# Mutations in a minibinder against mitochondrial inner membrane protease subunit 2

The starting design is a 73-residue minibinder that pairs its third strand with a strand of the target and rests two helices against nearby loops. The target is mitochondrial ATP-independent inner membrane protease subunit 2 from seed plants.

Target sequence: MASISTWFRYMAHKLEYSLTLSLKSHRSNKLSDRELIQIICKNLFYGKITYLHSDKGPEMSPTMTANENTLLIRKIPIANTRFVFIGDAVVLKDPNDSDKYLVRRLAAVEGFEMVSGDEKEEPFVLEKNQCWVTAENQELKAKEAYDSRTFGPVSTADIVGRAIYCLRTAVDHGPVRNSQTAMGQDSPILAVELDVDEMAKNHKA

Starting binder: MSSDPFTVDLDFDFDLDEETRKRLEKEVIRKYYESRGIEPPSEEELEELIKRIGFRFKKDEDGKSSVSMIFYI

Structure prediction before any mutation:
């Protein structure tokens, strides 16, 4: 059961999210003040800031199984990359297939010097709006892992969310371990929006 | 002169001791969070982060010292 303090923290996150979406719409459509308030209220009372996502593959082992996983994803607005931190399990658009999404660990952000073990490859610095994502599974070689070692740096704008809970099977499920800062921010969202029975019903393994 | 937000300009001699090195590494991470308008991580999280992030300590031709973050591919 969510405590009163947890519920207030959750509602603060919903308000922030609702405002972010509403201000984007306002700039685009020149909404009236009344329309803006209506959208904020609708999002605050009826919207969720999470969704379920199905994922498979070896890259996120051991956090996720190579078989089918059902994930609870916290939505992160495209323009708001300050909410993702090094070590977080992020959800991003596949750079080579805009219809697919990947789950990978955020390894480096702008300003990092990227140094290759291959002397032929010169170091480079990640630029503004660039980041580096990697598979968690250390048993995959660089050519086996579909991550930035294969497709290079990715745009921070392609990050759409953070995985916060993983159901591997109906009886094997738990929170995704992310940075302490991220987990602190996500904890009230998880407390209010997590529904393991729903995740199990949507799970296909 | 590069104003990289993830580089901290420092006044240090070479041969830093481990305690001073760790303090500077944590300061680079704090500057990163502050540049994004975010409250810096706890000391506990900073201790974990400096184990996962590589750092390069440099001294340029003008004698200015700096530290920056590295990722080994």
């Amino acid at each position: 059961m969510a405590s009163i303090s947890t519920w207030f923290r959750y509602m603060a996150h919903k308000l922030e999210y609702s405002l972010t979406l509403s201000l984007k719409s306002h700039r685009s459509n020149k909404l009236s003040d009344r329309e803006l308030i209506q959208i904020i209220c609708k999002n605050l009372f009826y919207g969720k800031i999470t969704y379920l996502h199905s994922d498979k593959g070896p890259e996120m082992s051991p956090t996720m199984t190579a078989n089918e996983n059902t994930l609870l994803i916290r939505k992160i607005p495209i323009a708001n990359t300050r909410f993702v931190f090094i070590g977080d399990a992020v959800v991003l658009k596949d750079p080579n297939d805009s219809d697919k999404y990947l789950v990978r660990r955020l390894a480096a952000v702008e300003g990092f010097e990227m140094v290759s073990g291959d002397e032929k490859e010169e170091p480079f610095v990640l630029e503004k709006n660039q980041c580096w994502v990697t598979a968690e599974n250390q048993e995959l070689k660089a050519k086996e892992a579909y991550d930035s070692r294969t497709f290079g740096p990715v745009s921070t704008a392609d990050i759409v969310g953070r995985a916060i809970y993983c159901l591997r099977t109906a009886v094997d499920h738990g929170p995704v371990r992310n940075s302490q800062t991220a987990m602190g921010q996500d904890s009230p969202i998880l407390a209010v929006e997590l529904d393991v029975d729903e995740m199990a019903k949507n799970h296909k393994a | 002169m590069s104003s990289d937000p993830f580089t901290v300009d420092l006044d240090f001699d070479f041969d830093l001791d481990e305690e001073t090195r760790k303090r500077l590494e944590k300061e680079v991470i704090r500057k990163y969070y502050e540049s994004r308008g975010i409250e810096p991580p706890s000391e506990e999280e900073l201790e974990e982060l400096i184990k996962r992030i590589g750092f390069r300590f440099k001294k340029d031709e003008d004698g200015k010292s700096s530290v920056s973050m590295i990722f080994y591919i």

Binder Met69, Phe71 and Ile73 form backbone hydrogen bonds along target Glu113 and Val115. Below, residues belong to the binder unless assigned to the target. All structures, like every gain, loss or lack of change, are computed rather than measured. Each variant is compared with the template, the best design so far.

## Variant 1: Ile38→Glu, Ile53→Tyr, Phe71→Asn

Ile38 lies against target Arg82 and Phe85, Ile53 against target Phe112, and Phe71 in a target patch including Ala108, Met114 and Trp132. The variant ranks far lower and cannot be placed reliably. Making three hydrophobic contacts more polar is a plausible cause.

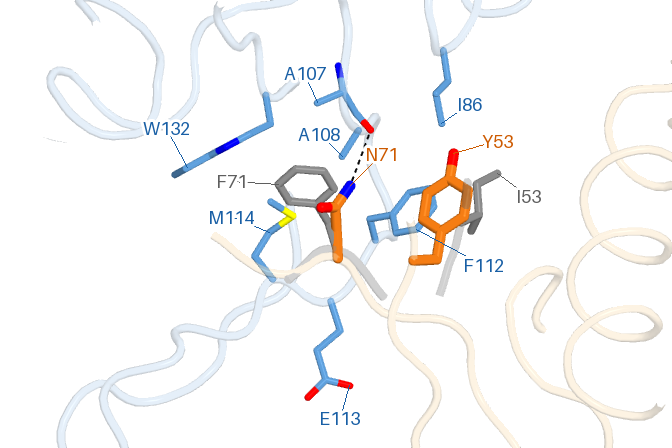
Phe71→Asn and Ile53→Tyr, with old side chains gray, new ones orange, and target residues including Phe112, Met114 and Trp132 blue. Here and below, any dashes link polar atoms that lie close in one sampled model; some don't hold up in repeat predictions, and the text doesn't count them.

## Variant 2: Tyr32→Leu, Arg36→Gln, Arg52→Met

Tyr32 contacts target Val109, while the arginines only graze the surface. Predicted binding is essentially unchanged. Leu32 meets target Thr81 and Glu110, Gln36 hydrogen-bonds to target Thr81, and Met52 reaches target Ile86. Lost packing against target Phe85 and a lost hydrogen bond to target Gln180 may offset these gains.

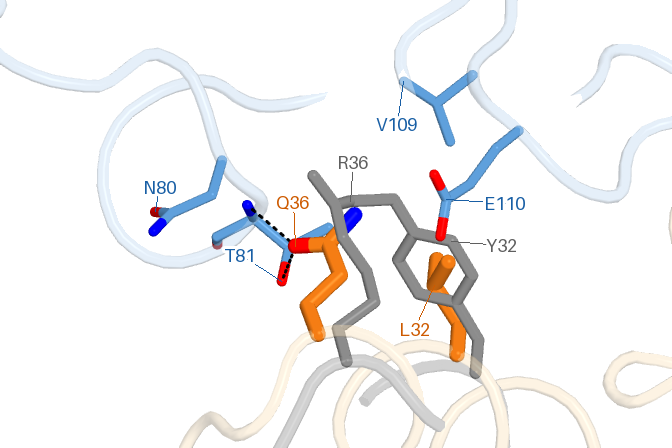
Arg36→Gln and Tyr32→Leu near target Thr81, Val109 and Glu110, with the old binder overlaid on the new pose.

## Variant 3: Phe6→Glu, Arg36→Asp, Glu45→Arg

Phe6 rests on target Glu110 and Gly111, Arg36 skims target Thr81, and Glu45 hydrogen-bonds to target Gln180 and Thr181. The mutations are predicted to destabilize the complex greatly, and no dependable pose emerges. Arginine cannot replace glutamate as a hydrogen-bond acceptor, and target Glu110 may repel the new acids.

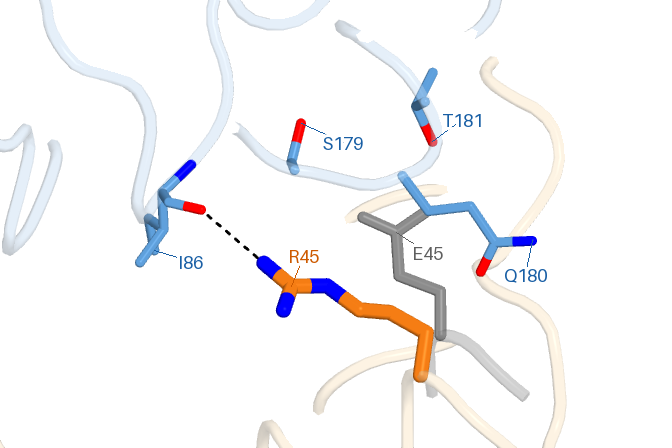
Glu45→Arg near target Ser179, Gln180 and Thr181.

## Variant 4: Phe6→Ile, Pro41→Leu, Ile70→Lys

Phe6 contacts target Glu110 and Gly111, Pro41 brushes target Thr181, and Ile70 leans on target Glu113. Predicted binding is much weaker. With the pose uncertain, contacts cannot identify the cause.

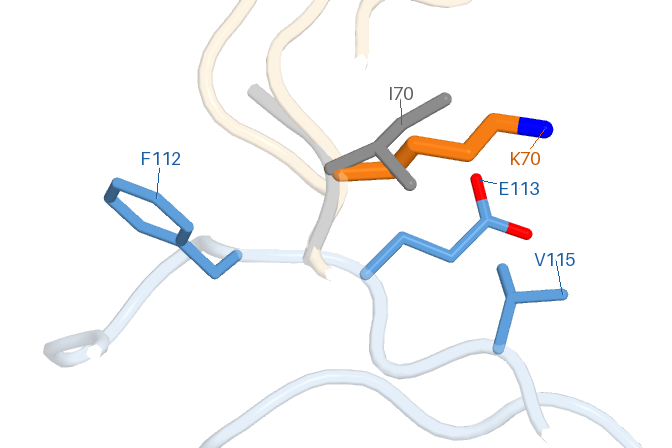
Ile70→Lys near target Phe112, Glu113 and Val115.

## Variant 5: Arg36→Ala

Arg36 makes marginal contact with target Thr81, Arg82 and Val84. The variant ranks lower. Ala36 still packs against target Thr81, so the loss may reflect the reach or polarity of the longer side chain.

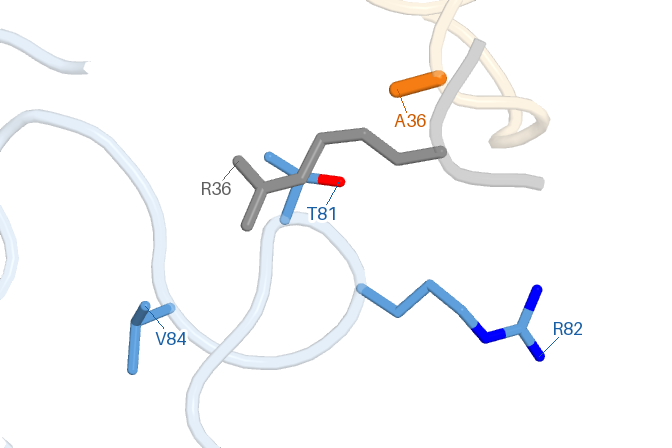
Arg36→Ala near target Thr81, Arg82 and Val84.

## Variant 6: Asp4→Ser

Asp4, in the N-terminal loop, has no persistent target contact. Predicted binding is much stronger, and this variant becomes the template. Ser4 only grazes target Val125, but Pro5 now packs there. Phe6 trades packing against target Glu110 for a backbone hydrogen bond with target Gly111, and Tyr32 bonds to the backbone of target Glu110. Removing a negative charge may let the loop settle against this glutamate-rich surface.

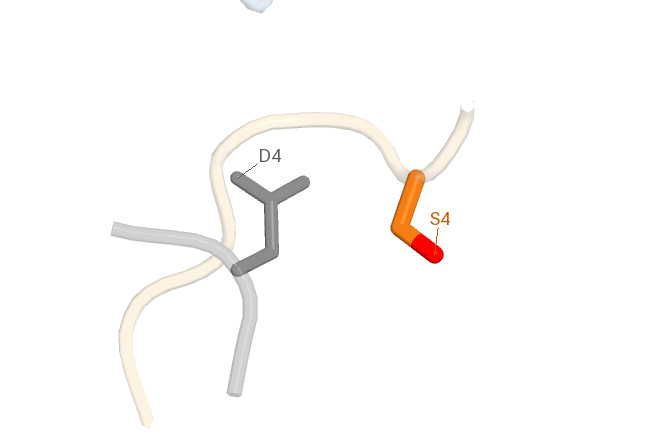
Asp4→Ser, with the old binder overlaid on the new pose and no target residue close enough to draw.

## Variant 7: Pro5→Glu, Ile53→Phe, Ile70→His

Pro5 sits on target Val125, Ile53 on target Phe112, and Ile70 on target Glu113 and Val115. This combination ranks far lower. Those contacts persist, and Phe53 gains contact with target Ile86 as Leu49 loses it. Glu5 lies close to target Glu113, suggesting that charge repulsion contributes.

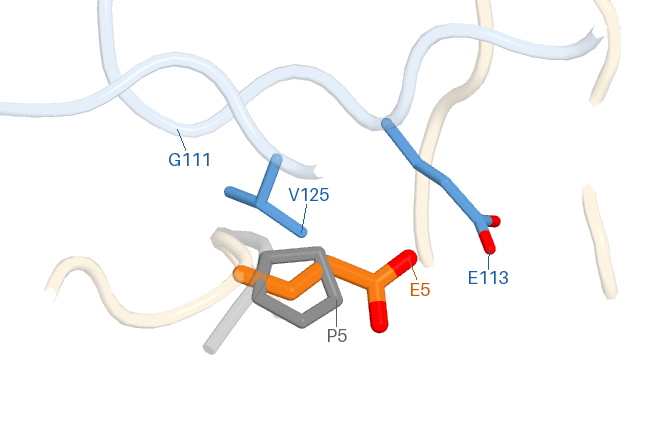
Pro5→Glu near target Gly111, Glu113 and Val125.

## Variant 8: Arg52→Pro

Arg52, in the second helix, brushes target Ile86 and Gly87. The ranking hardly moves. Pro52 makes no lasting contact, suggesting that the arginine adds little.

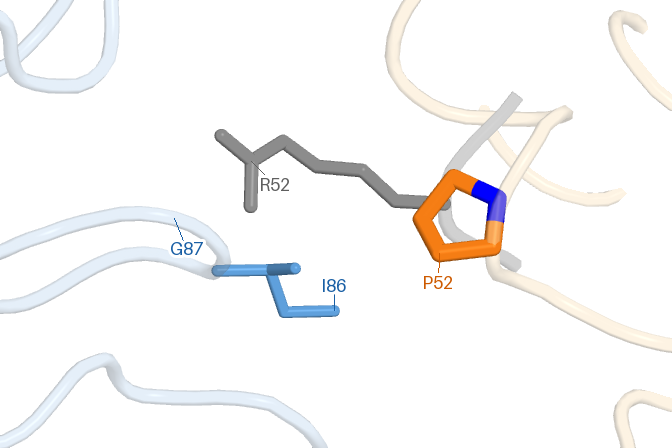
Arg52→Pro near target Ile86 and Gly87.

## Variant 9: Glu44→His, Arg52→Met, Tyr72→Leu

Glu44 skims target Gln180, Arg52 skims target Ile86 and Gly87, and Tyr72 covers target Val115. Predicted binding stays about level. His44 and Met52 remain peripheral, while Leu72 keeps the valine contact, which apparently needs no aromatic ring.

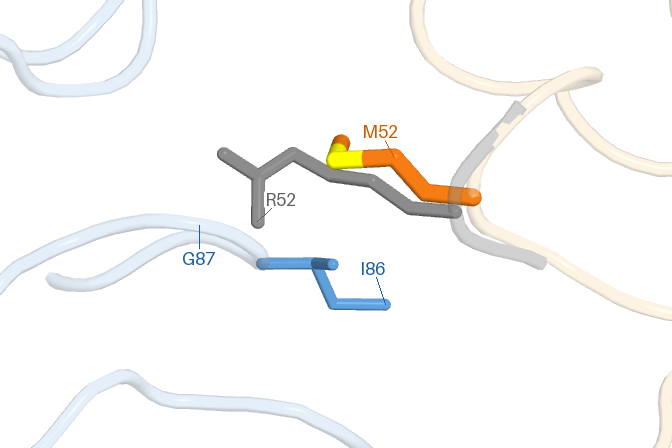
Arg52→Met near target Ile86 and Gly87.

## Variant 10: Gly37→Ala, Glu45→Ser, Leu49→His

Gly37 grazes target Arg82, Glu45 hydrogen-bonds to target Gln180 and Thr181, and Leu49 meets target Ile86. The set is predicted to destabilize the complex. Ala37 stays marginal, the short Ser45 loses the hydrogen bonds, and His49 loses the hydrophobic contact. Either loss could account for the decline.

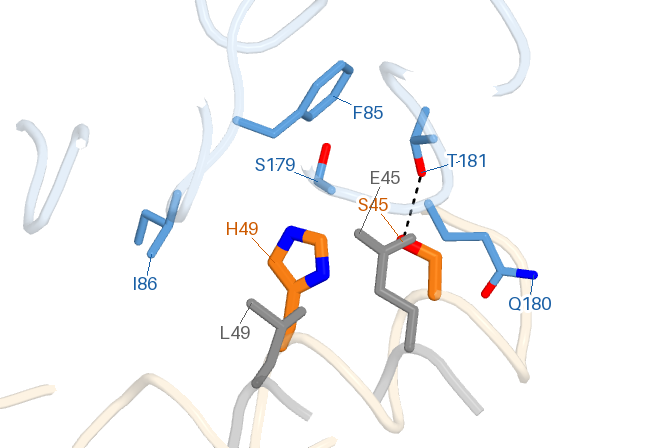
Glu45→Ser and Leu49→His near target Ile86, Gln180 and Thr181.

## Variant 11: Phe6→Asn, Arg36→Lys, Glu45→Gln

In the template, Phe6 pairs its backbone with target Gly111, Arg36 forms a salt bridge with target Glu110, and Glu45 bonds to target Gln180 and Thr181. Predicted binding is far weaker. Lys36 keeps the bridge, but Gln45 retains only the hydrogen bond to the side chain of target Thr181. Asn6 replaces the backbone pairing with other hydrogen bonds to target Glu110 and Gly111, while Pro5, Tyr32 and Ile38 each lose a contact. Both the N-terminal loop and the second helix are probably less well anchored.

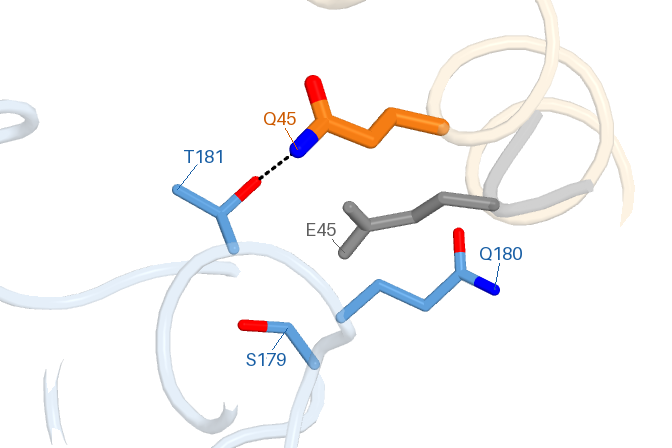
Glu45→Gln near target Ser179, Gln180 and Thr181.

## Variant 12: Arg52→Asn

Arg52 lightly touches target Ile86 and Gly87. The effect on ranking is neutral. Asn52 has no consistent target contact, which fits a position at the rim of the interface.

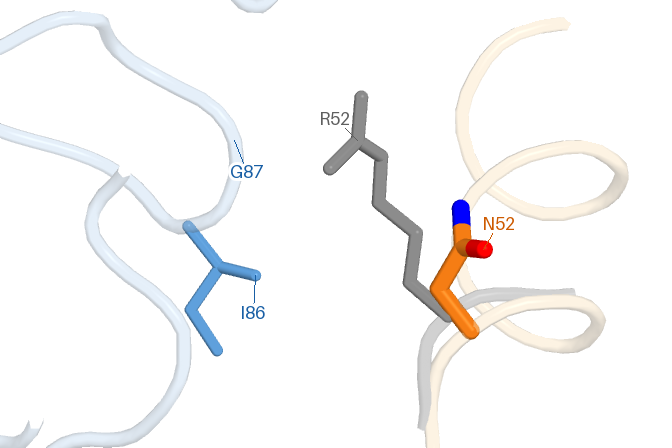
Arg52→Asn near target Ile86 and Gly87.

## Variant 13: Pro5→His, Phe6→His, Arg56→Met

Pro5 contacts target Val125, Phe6 contacts target Gly111, and Arg56 forms a salt bridge with target Glu113. A large destabilization is predicted. Both histidines preserve the old contacts, and His5 also reaches target Glu113, but Met56 disengages. The missing salt bridge is a likely contributor, although no variant isolates it.

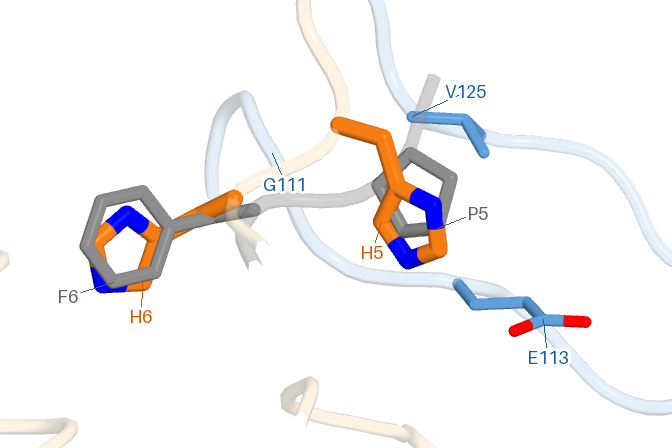
Pro5→His and Phe6→His near target Gly111, Glu113 and Val125.

## Variant 14: Phe71→Asp

Phe71 nestles against target Ala107, Ala108, Met114 and Trp132. Predicted binding is weaker. Asp71 maintains the strand pairing but no longer reaches target Ala107 or Trp132. Placing a negative charge against this nonpolar patch is probably costly.

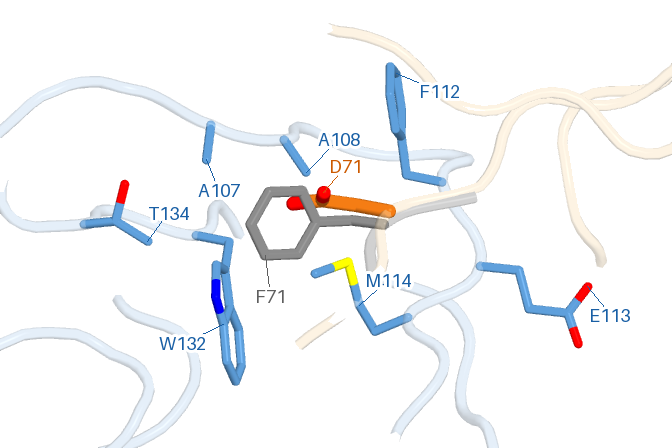
Phe71→Asp near target Ala107, Ala108, Met114 and Trp132.

## Variant 15: Arg52→Lys, Met69→Leu, Phe71→His

Arg52 grazes target Ile86 and Gly87, Met69 rests on target Phe112, and Phe71 occupies the nonpolar patch. The variant ranks higher and becomes the template. Lys52 stays peripheral, Leu69 keeps the methionine's contacts, and the strand pairing holds. His71 loses target Ala107 and Trp132, and Ile73 loses target Phe124, so the contacts do not explain the gain.

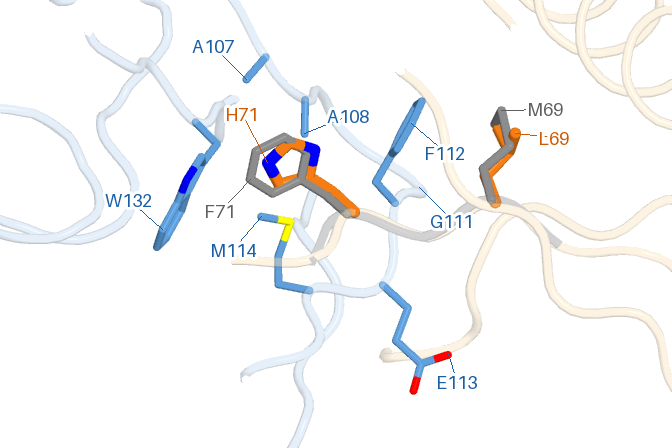
Phe71→His and Met69→Leu near target Ala108, Phe112 and Met114.

## Variant 16: His71→Phe

His71 lies against target Ala108 and Met114. The reversion leaves predicted binding about the same, and histidine is retained. Phe71 recovers target Ala107 and Trp132, so these contacts seem dispensable. The preceding gain therefore probably comes from Leu69, Lys52 or both.

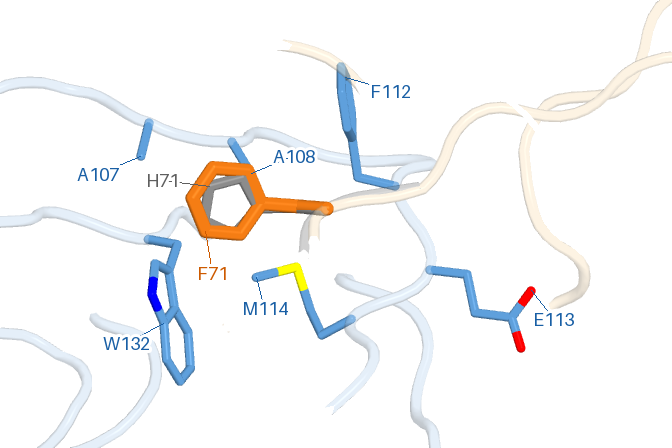
His71→Phe near target Ala107, Ala108, Met114 and Trp132.

## The final design

Variant 15 is the best overall, carrying Asp4→Ser, Arg52→Lys, Met69→Leu and Phe71→His. It ranks far above the starting design, and its interface is predicted with confidence.

Final binder: MSSSPFTVDLDFDFDLDEETRKRLEKEVIRKYYESRGIEPPSEEELEELIKKIGFRFKKDEDGKSSVSLIHYI

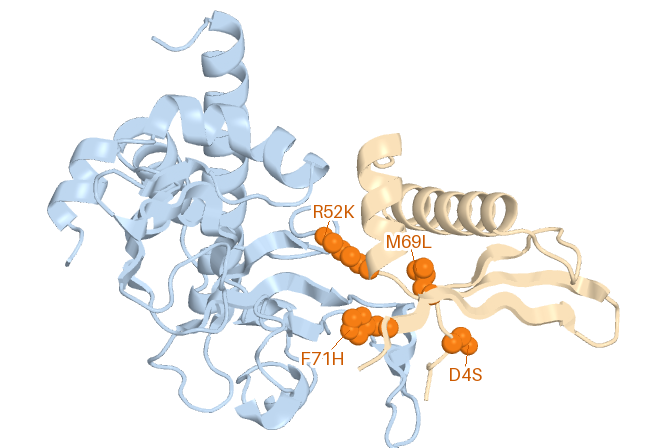
The final complex, with the target pale blue, the binder pale orange, and side chains that differ from the start as orange spheres.

## What the predictions favor

The predictions favor a binder whose residues 69, 71 and 73 pair through their backbones with target Glu113 and Val115. Hydrophobic side chains accompany this pairing: Leu49, Ile53 and Leu69 cover target Ile86 and Phe112, while Ile70 and Ile73 lie along the target strand. Position 71 accepts phenylalanine or histidine but disfavors aspartate.

The favored polar contacts join Arg36 and Arg56 to target Glu110 and Glu113, respectively, and Glu45 to the backbone of target Gln180, although most of this evidence comes from combined mutations. Position 52 tolerates varied side chains.

The largest isolated gain comes from serine in place of aspartate at position 4, with Pro5 and Phe6 seated against target Val125 and Gly111. The predictions argue against acidic residues at these three positions, and against trading hydrophobic contacts for charged side chains.